The binder, a nanobody, covered a mixed surface on bacterial AP4A hydrolase: strands bearing lysines, tyrosines and a glutamate, a helical stretch rich in charged side chains, and several loops, one of them carrying a tryptophan. All structures and effects on binding described here came from computation, not from experiment.

Target sequence: MKKEFSAGGVLFKDGEVLLIKTPSNVWSFPKGNIEPGEKPEETAVREVWEETGVKGEILDYIGEIHYWYTLKGERIFKTVKYYLMKYKEGEPRPSWEVKDAKFFPIKEAKKLLKYKGDKEIFEKALKLKEKFKL

Starting binder sequence: EVQLVESGGGLVQPGGSLTLSCAASGSTFSEYNFAWYRQAPGKKRELVAGITISGTTYYMDSVKGRFTISRDNAKNSVYLQMNSLRAEDTAVYYCAAQHVSRTDIKYWGQGTLVTVSS

The predicted pose of the binder on its target:
């Protein structure tokens, strides 16, 4: 059995949230695998920047999601840690990893997010956002 | 899972040129996006260039106009043509791949060293 660890960000700018469009045409949060020697916070900032061209500052830890998947006959237990972030600079753009990156109003983002885990993390992020007056 | 082997690194003088190659095996090449990253001693790894399955390319600002990424589906290979090399381009260069159905997983080669020095 293998375990995988990723980190990502829920990043707000002017009341809007940053999403990426996967090659499968699904809107989700930017995230990626934690590399050797990286802390999850470092991974989150790096992956948000690499996937979207946006730099953010971590404000707090939101939580994590877990799921199983199978790759080449092996069961993998995936954990994704998410951090609340505020906009620092940059303009969202597609990358070699994602088809698009864009800020959405909160109501629209709720409709766009399809995965249960993304929905759960977004709800937690919205509650935490009020604490930081984003 | 895709396996990646880089080659073509070496010592080159400033202003010179070098072509890096990345041979991909173990999976369907046409289903992957590819990129070149580099890591200089004591620095974090950074994206240099990327290319998608449709052929769309991406470059970091400091290499635009000097580096060209390309892919050859018939040879299962990705290339990085590096021109007008500078000392700051000195790094270990890594090939990276991502299957278009898996946006949270990157596969890596072992790297090839490029040294730009007089």
């Amino acid at each position: 059995m293998k375990k995988e660890f990723s980190a990502g960000g829920v990043l707000f700018k002017d009341g809007e949230v940053l999403l990426i469009k996967t090659p499968s045409n699904v809107w989700s949060f930017p995230k990626g695998n934690i590399e050797p020697g990286e802390k999850p916070e470092e991974t989150a900032v790096r992956e948000v920047w690499e996937e979207t061209g946006v730099k953010g500052e971590i404000l707090d830890y939101i939580g994590e999601i877990h799921y199983w998947y199978t790759l080449k006959g092996e069961r993998i237990f995936k954990t994704v840690k998410y951090y609340l972030m505020k906009y620092k600079e940059g303009e969202p753009r597609p990358s070699w990893e994602v088809k698009d990156a864009k800020f959405f109003p909160i109501k629209e983002a709720k409709k766009l997010l399809k995965y249960k885990g993304d929905k759960e993390i977004f709800e937690k992020a919205l509650k935490l956002k009020e604490k930081f007056k984003l | 899972e895709v396996q990646l082997v880089e080659s073509g690194g070496g010592l080159v003088q400033p202003g010179g040129s070098l072509t890096l190659s990345c041979a991909a095996s173990g999976s369907t090449f046409s289903e992957y996006n590819f990129a070149w990253y580099r890591q200089a001693p004591g620095k974090k790894r950074e994206l240099v260039a990327g290319i998608t399955i449709s052929g769309t390319t991406y470059y970091m600002d400091s290499v635009k106009g000097r580096f060209t990424i390309s892919r050859d589906n018939a040879k299962n290979s990705v290339y990085l043509q590096m021109n007008s090399l500078r000392a700051e381009d000195t790094a270990v260069y890594y090939c990276a791949a991502q299957h278009v159905s898996r946006t949270d997983i990157k596969y890596w080669g072992q790297g090839t060293l490029v040294t730009v020095s007089s």

At the start, side chains from the binder's framework and its three variable loops (CDR1, CDR2 and CDR3) surrounded target Trp96, while CDR3 also reached target Pro23, Lys31, Tyr69 and Lys78. Each round applied one or two swaps to the reference, the best design up to that point.

## Round 1

The short version for p.Asn33Asp in CDR1 with p.Asp104Asn in CDR3: likely much worse binding. Binder Asn33 had rested against target Trp96 and hydrogen-bonded to its backbone. Binder Asp104 had touched target Lys31 and formed a salt bridge with Lys78, despite the nearby negative charge of Glu4. The variant could not be placed reliably on the target. Losing a hydrogen-bond donor at 33 or a charge at 104 could each have hurt, but the effects were not separated.

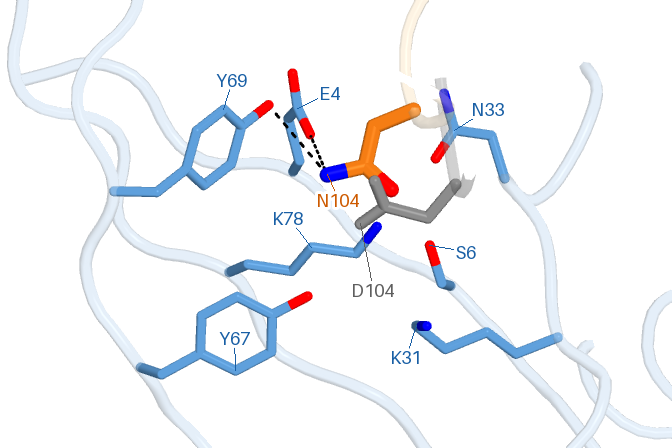
The p.Asp104Asn swap, with the old side chain in gray, the new one in orange and target residues, including Glu4, Lys31 and Lys78, in blue. Dashes in these pictures mark polar contacts in a single prediction; the text goes by what most predictions agree on, which may be fewer bonds.

## Round 2

Note that p.Ala35Val, in CDR1, was expected to weaken the complex greatly. The methyl group of binder Ala35 had sat against target Trp96, and with valine there, no dependable model of the complex emerged. Both side chains are nonpolar, so the likely problem was size: branched valine may have taken space the tryptophan needed.

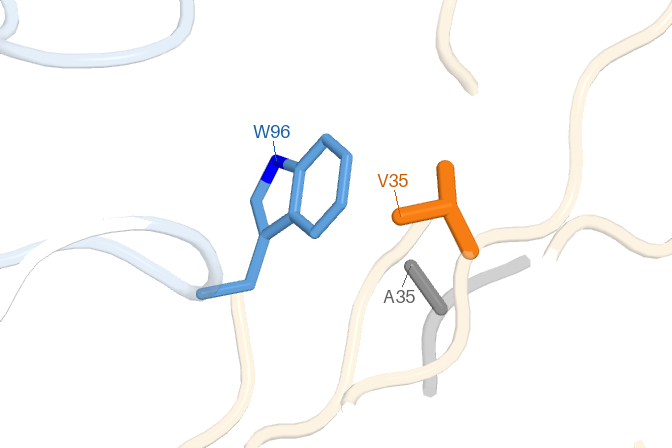
The p.Ala35Val swap beside target Trp96.

## Round 3

The CDR2 swap p.Tyr58Ala was worth a look because it sharply impaired predicted binding. Binder Tyr58 had lain along target Pro94, Ser95 and Trp96, whereas the alanine variant had no trustworthy placement. Cutting a broad ring back to a methyl group probably left too little surface to support this target loop.

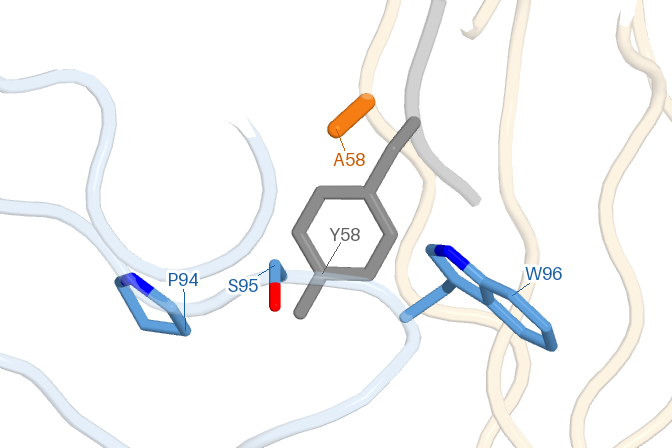
The p.Tyr58Ala swap with target Pro94, Ser95 and Trp96.

## Round 4

Together, p.Thr103Leu and p.Tyr107Leu in CDR3 left the nanobody a roughly equal binder in the prediction. Binder Thr103 had touched target Pro23, and leucine reached Thr22 as well. Neither side chain at 107 made lasting contact. Nearby, binder Arg102 met target Leu71, and binder Asp104 gained a hydrogen bond to target Ser6. The extra contacts brought no evident advantage, and the swaps were not kept.

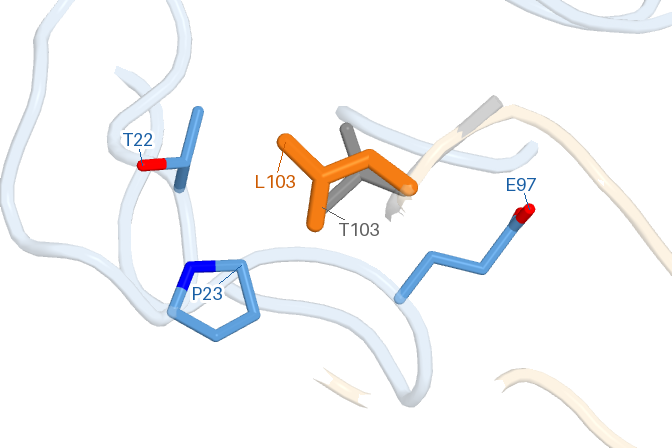
The p.Thr103Leu swap with target Thr22, Pro23 and Glu97.

## Round 5

In short, p.Ala97Ile with p.Gln98Ile in CDR3 meant worse predicted binding. Binder Gln98 had pressed against target Trp96 and Glu97 and hydrogen-bonded to the latter's backbone. Isoleucine kept the packing but had no polar group for that bond. Binder position 97 lost its faint touch on target Trp96, and binder Arg102 moved from target Tyr69 to Tyr67. The missing backbone bond was a plausible cost, although added bulk at 97 could equally have been responsible.

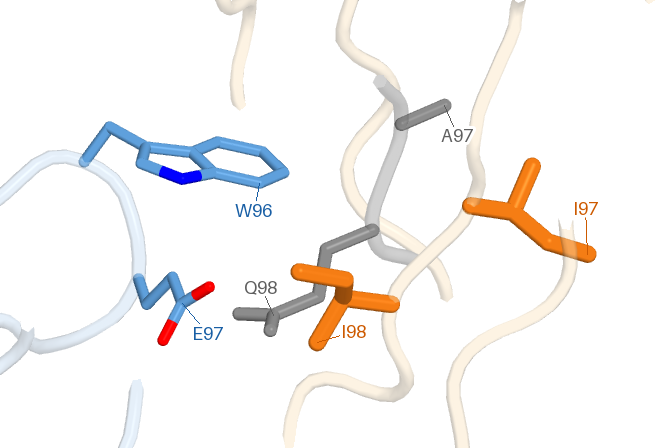
The p.Gln98Ile and p.Ala97Ile swaps with target Trp96 and Glu97.

## Round 6

Note that p.Ile105Arg, in CDR3, was expected to strengthen the complex. Binder Ile105 had only grazed target Glu4, Asn33, Tyr69 and Lys78. Arginine formed a salt bridge with target Glu4 and leaned on Leu71, while binder Arg102 lost both its hydrogen bond to target Tyr69 and its closeness to the like-charged Lys78. A long side chain with a positive tip apparently suited a spot where an acid lay near a nonpolar group. This variant replaced the start as the reference.

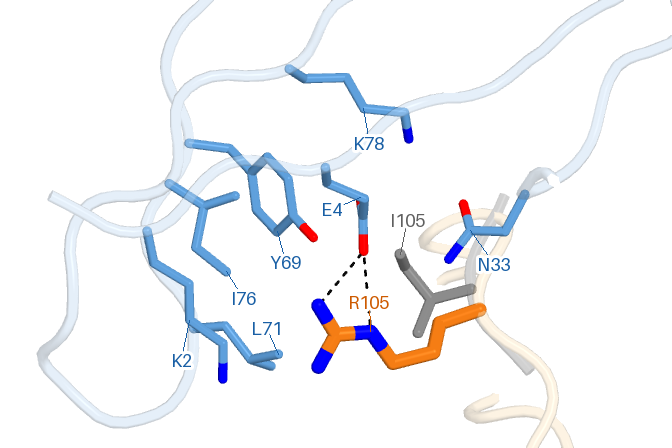
The p.Ile105Arg swap among target residues including Glu4, Tyr69, Leu71 and Lys78.

## Round 7

The CDR3 swap p.Ser101Thr deserved a look because it hardly moved predicted binding. Binder Ser101 had brushed target Ser24, and threonine found no consistent partner. Binder Asp104 traded its contact with target Lys31 and its salt bridge to Lys78 for contact with Tyr69 and hydrogen bonds to Tyr67 and Lys78. These changes may have cancelled out, and the reference stood.

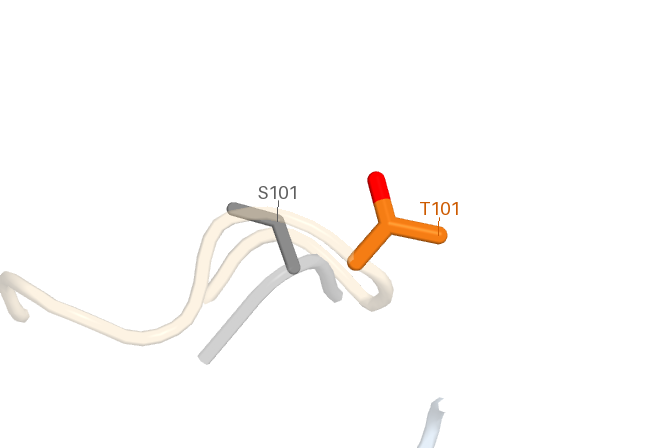
The p.Ser101Thr swap, with no target residue near enough to be drawn.

## Round 8

The swap p.Ala96Ser, at the base of CDR3, left a far weaker predicted binder. Binder Ala96 had nestled against target Trp96, and the serine variant gave no reliable bound arrangement. Serine adds only a hydroxyl, but burying a polar group without a partner is costly, and that may have happened beside the tryptophan ring.

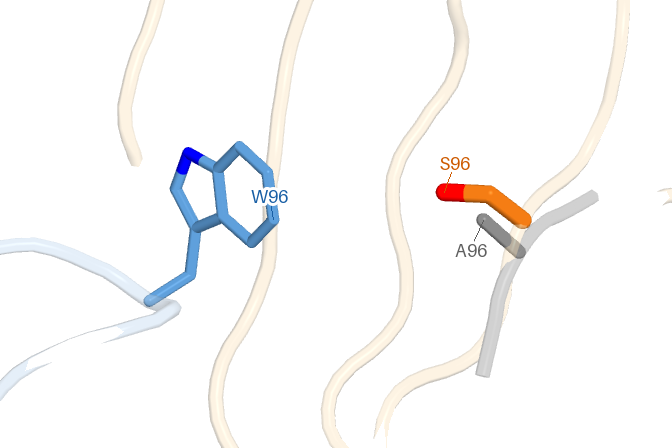
The binder's p.Ala96Ser swap beside target Trp96.

## Round 9

The short version for p.Tyr58Leu in CDR2 with p.Thr103Asp in CDR3: likely better binding. Binder Leu58 rested on target Arg93, where tyrosine had covered Pro94 through Trp96. Binder Thr103, which in this reference only skimmed target Glu4, Tyr69 and Lys78, gave way to an aspartate that hydrogen-bonded to target Thr22 and Ser24, as carboxylates readily do with hydroxyls.

In the framework, binder Lys44 reached target Glu38 and formed a salt bridge with Glu42, and binder Leu47 met target Glu50. Binder Asp104, however, let go of target Lys31 and Lys78. Neither swap could be credited alone, and both entered the reference.

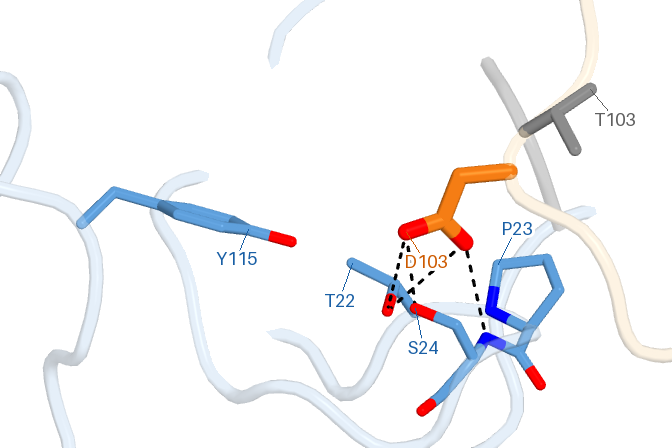
The p.Thr103Asp swap with target Thr22, Pro23, Ser24 and Tyr115, the old binder overlaid on the new pose.

## Round 10

Note that p.Leu58Val with p.Asp103Gly, at the same positions, was expected to weaken the complex severely. Binder Val58 lost leucine's contact with target Arg93 and scarcely reached Trp96, while glycine gave up the hydrogen bonds to target Thr22 and Ser24. The binder shifted, losing framework contacts with target Glu38 and Glu50. Shorter reach at either position, or a floppier CDR3, could have explained the drop.

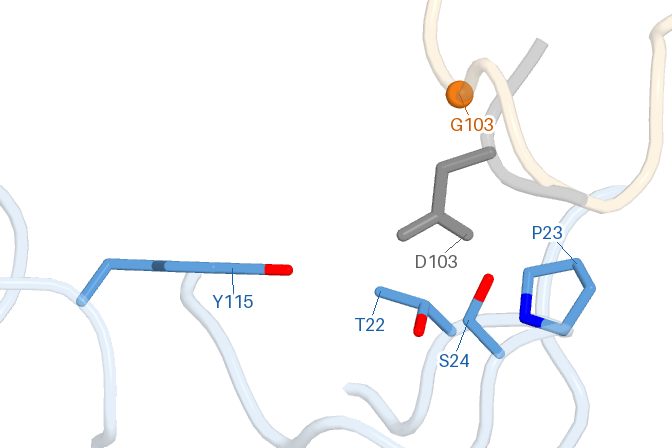
The p.Asp103Gly swap with target Thr22, Pro23, Ser24 and Tyr115.

## Round 11

The CDR3 swap p.Gln98Met was worth a look because it left predicted binding about where it was. Methionine kept glutamine's packing against target Trp96 and Glu97 and added Pro23, but lost the hydrogen bond to the Glu97 backbone. Binder Lys44 gained one to the backbone of target Gly37. Glutamine's bond thus seemed replaceable, at least when other contacts compensated. The reference retained Gln98.

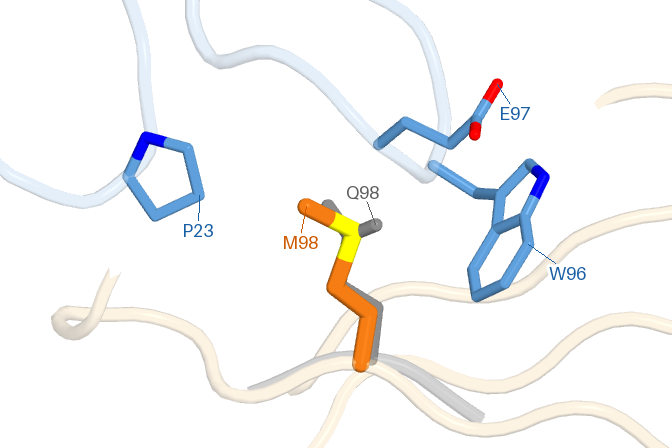
The p.Gln98Met swap with target Pro23, Trp96 and Glu97.

## Round 12

With p.His99Leu in CDR3, the nanobody was modelled as a weaker binder. Histidine had made glancing contact with target Pro23, and leucine did no more with Leu71. Yet the whole binder moved: its framework lost contacts with target Glu38 and Glu50, and its Gln98 lost the bond to the target backbone, although its Asp104 gained a salt bridge with target Lys31. His99 may have mattered indirectly, by shaping the loop.

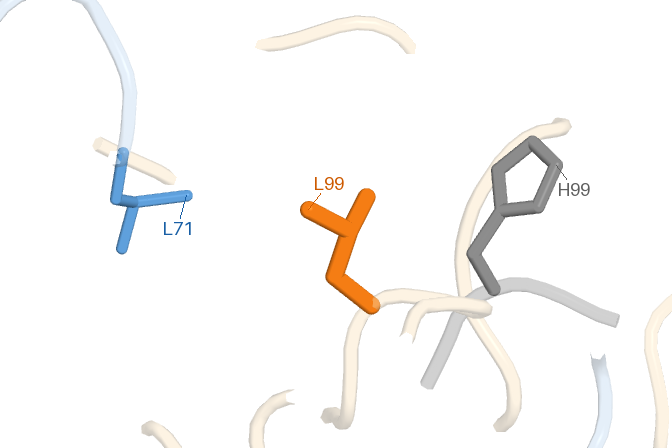
The p.His99Leu swap near target Leu71.

## Round 13

In brief, p.Lys106His in CDR3 meant worse predicted binding. Binder Lys106 had formed salt bridges with target Glu47 and Glu97 while lying against Trp96. Histidine still touched target Trp96 and hydrogen-bonded to Glu97, but the salt bridges disappeared. Being shorter and mostly neutral, it was probably a poorer match for these acids.

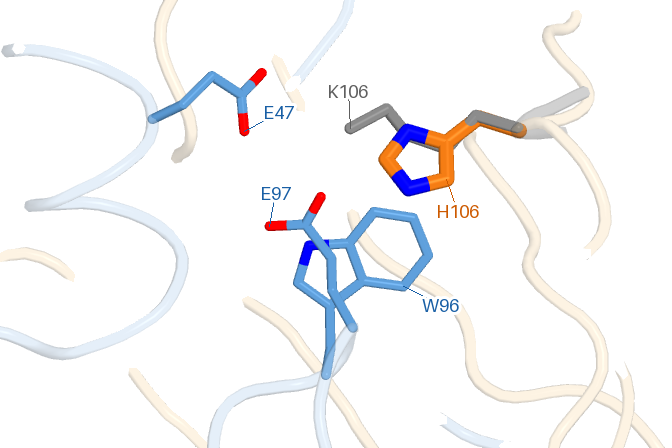
The p.Lys106His swap with target Glu47, Trp96 and Glu97.

## Round 14

Note that p.Ala97Val, in CDR3, was expected to weaken the complex greatly. Alanine and valine alike made only marginal contact with target Trp96, so the contacts did not explain the result. A branched side chain may have disturbed the base of the loop, which would also fit the loss when isoleucine stood here in round 5.

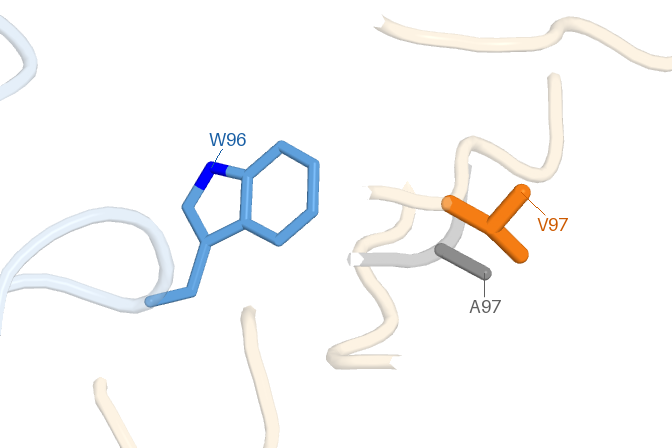
The p.Ala97Val swap near target Trp96.

## Round 15

The CDR3 swap p.Arg102His merited a look because it improved predicted binding. In this reference, binder Arg102 had only brushed target Pro23, whereas histidine settled against Leu71. Binder Tyr37, Leu58 and Val100 gained contacts with target Glu50, Ser95 and Pro23, respectively, while binder Asp103 lost hydrogen bonds to target Thr22 and the Ser24 backbone. The compact ring plausibly fitted the leucine better and let the loop reseat. This variant became the reference.

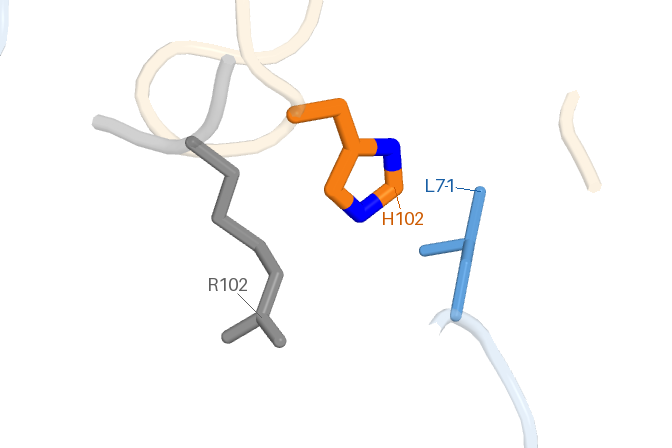
The p.Arg102His swap beside target Leu71, the old binder overlaid on the new pose.

## Round 16

The CDR3 swap p.Asp103Leu left a much weaker predicted binder. By now binder Asp103 formed salt bridges with target Lys31 and Lys78 and a hydrogen bond with Tyr67, although it lay near Glu4. Leucine could make none of these bonds and lay against target Thr22 and Pro23 instead. It had been tolerated in place of threonine in round 4, so the drop probably reflected the loss of aspartate's interactions more than a poor fit for leucine.

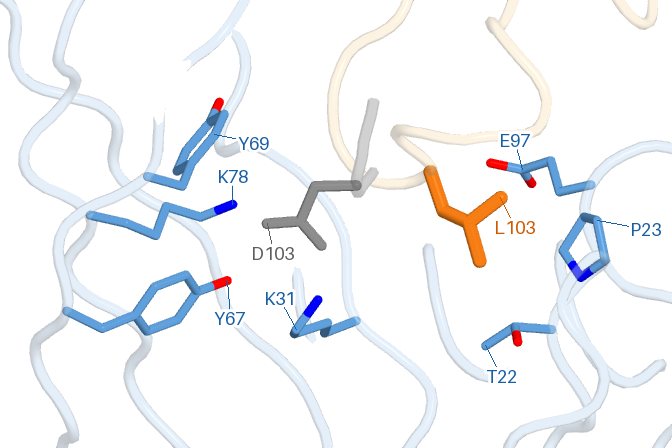
The p.Asp103Leu swap among target residues including Thr22, Pro23, Lys31, Tyr67 and Lys78.

## Round 17

The short version for p.Phe34Leu in CDR1 with p.Gly50Val in CDR2: likely far worse binding. Both original residues had lightly touched target Trp96, and the variant could not be positioned with any certainty. Valine may have crowded the tryptophan, or leucine may have altered the nanobody's core, but the paired swaps left the cause open.

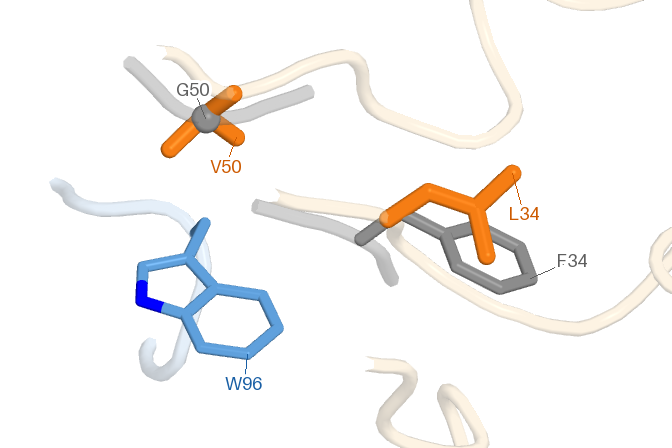
The p.Gly50Val and p.Phe34Leu swaps near target Trp96.

## What the predictions favored

The best design was the reference from round 15, carrying p.Tyr58Leu, p.Arg102His, p.Thr103Asp and p.Ile105Arg. It was predicted to bind far better than the start, with a confidently modelled interface.

Final binder sequence: EVQLVESGGGLVQPGGSLTLSCAASGSTFSEYNFAWYRQAPGKKRELVAGITISGTTLYMDSVKGRFTISRDNAKNSVYLQMNSLRAEDTAVYYCAAQHVSHDDRKYWGQGTLVTVSS

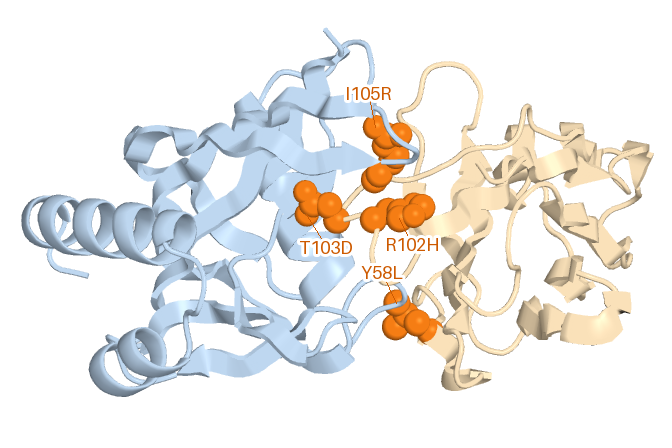
The whole final complex, with the target in pale blue, the binder in pale orange and side chains that differ from the start as orange spheres.

The predictions favored a close-fitting pocket for target Trp96. The binder lined it with small, nonpolar Ala35 and Ala96, added hydrogen bonds from Asn33 and Tyr37, and completed it with Leu47, Lys106 and Gln98, for which methionine served about as well. Binder position 58 appeared to need enough bulk to reach the surrounding target loop, as tyrosine and leucine did.

Beyond the pocket, the models favored complementary charges: binder aspartates at 103 and 104 for target Lys31 and Lys78, arginine at 105 for target Glu4, and lysine at 106 for target Glu47 and Glu97. Binder His102 and Arg105 covered target Leu71, and framework Lys44 paired with target Glu42.

The swaps to avoid, on these predictions, were branched side chains at binder positions 35 and 97, a hydroxyl at 96, alanine at 58, leucine at 99, and loss of the charge at 103 or 106. Residues that scarcely met the target were not necessarily free to change, and extra contacts did not by themselves mean stronger predicted binding.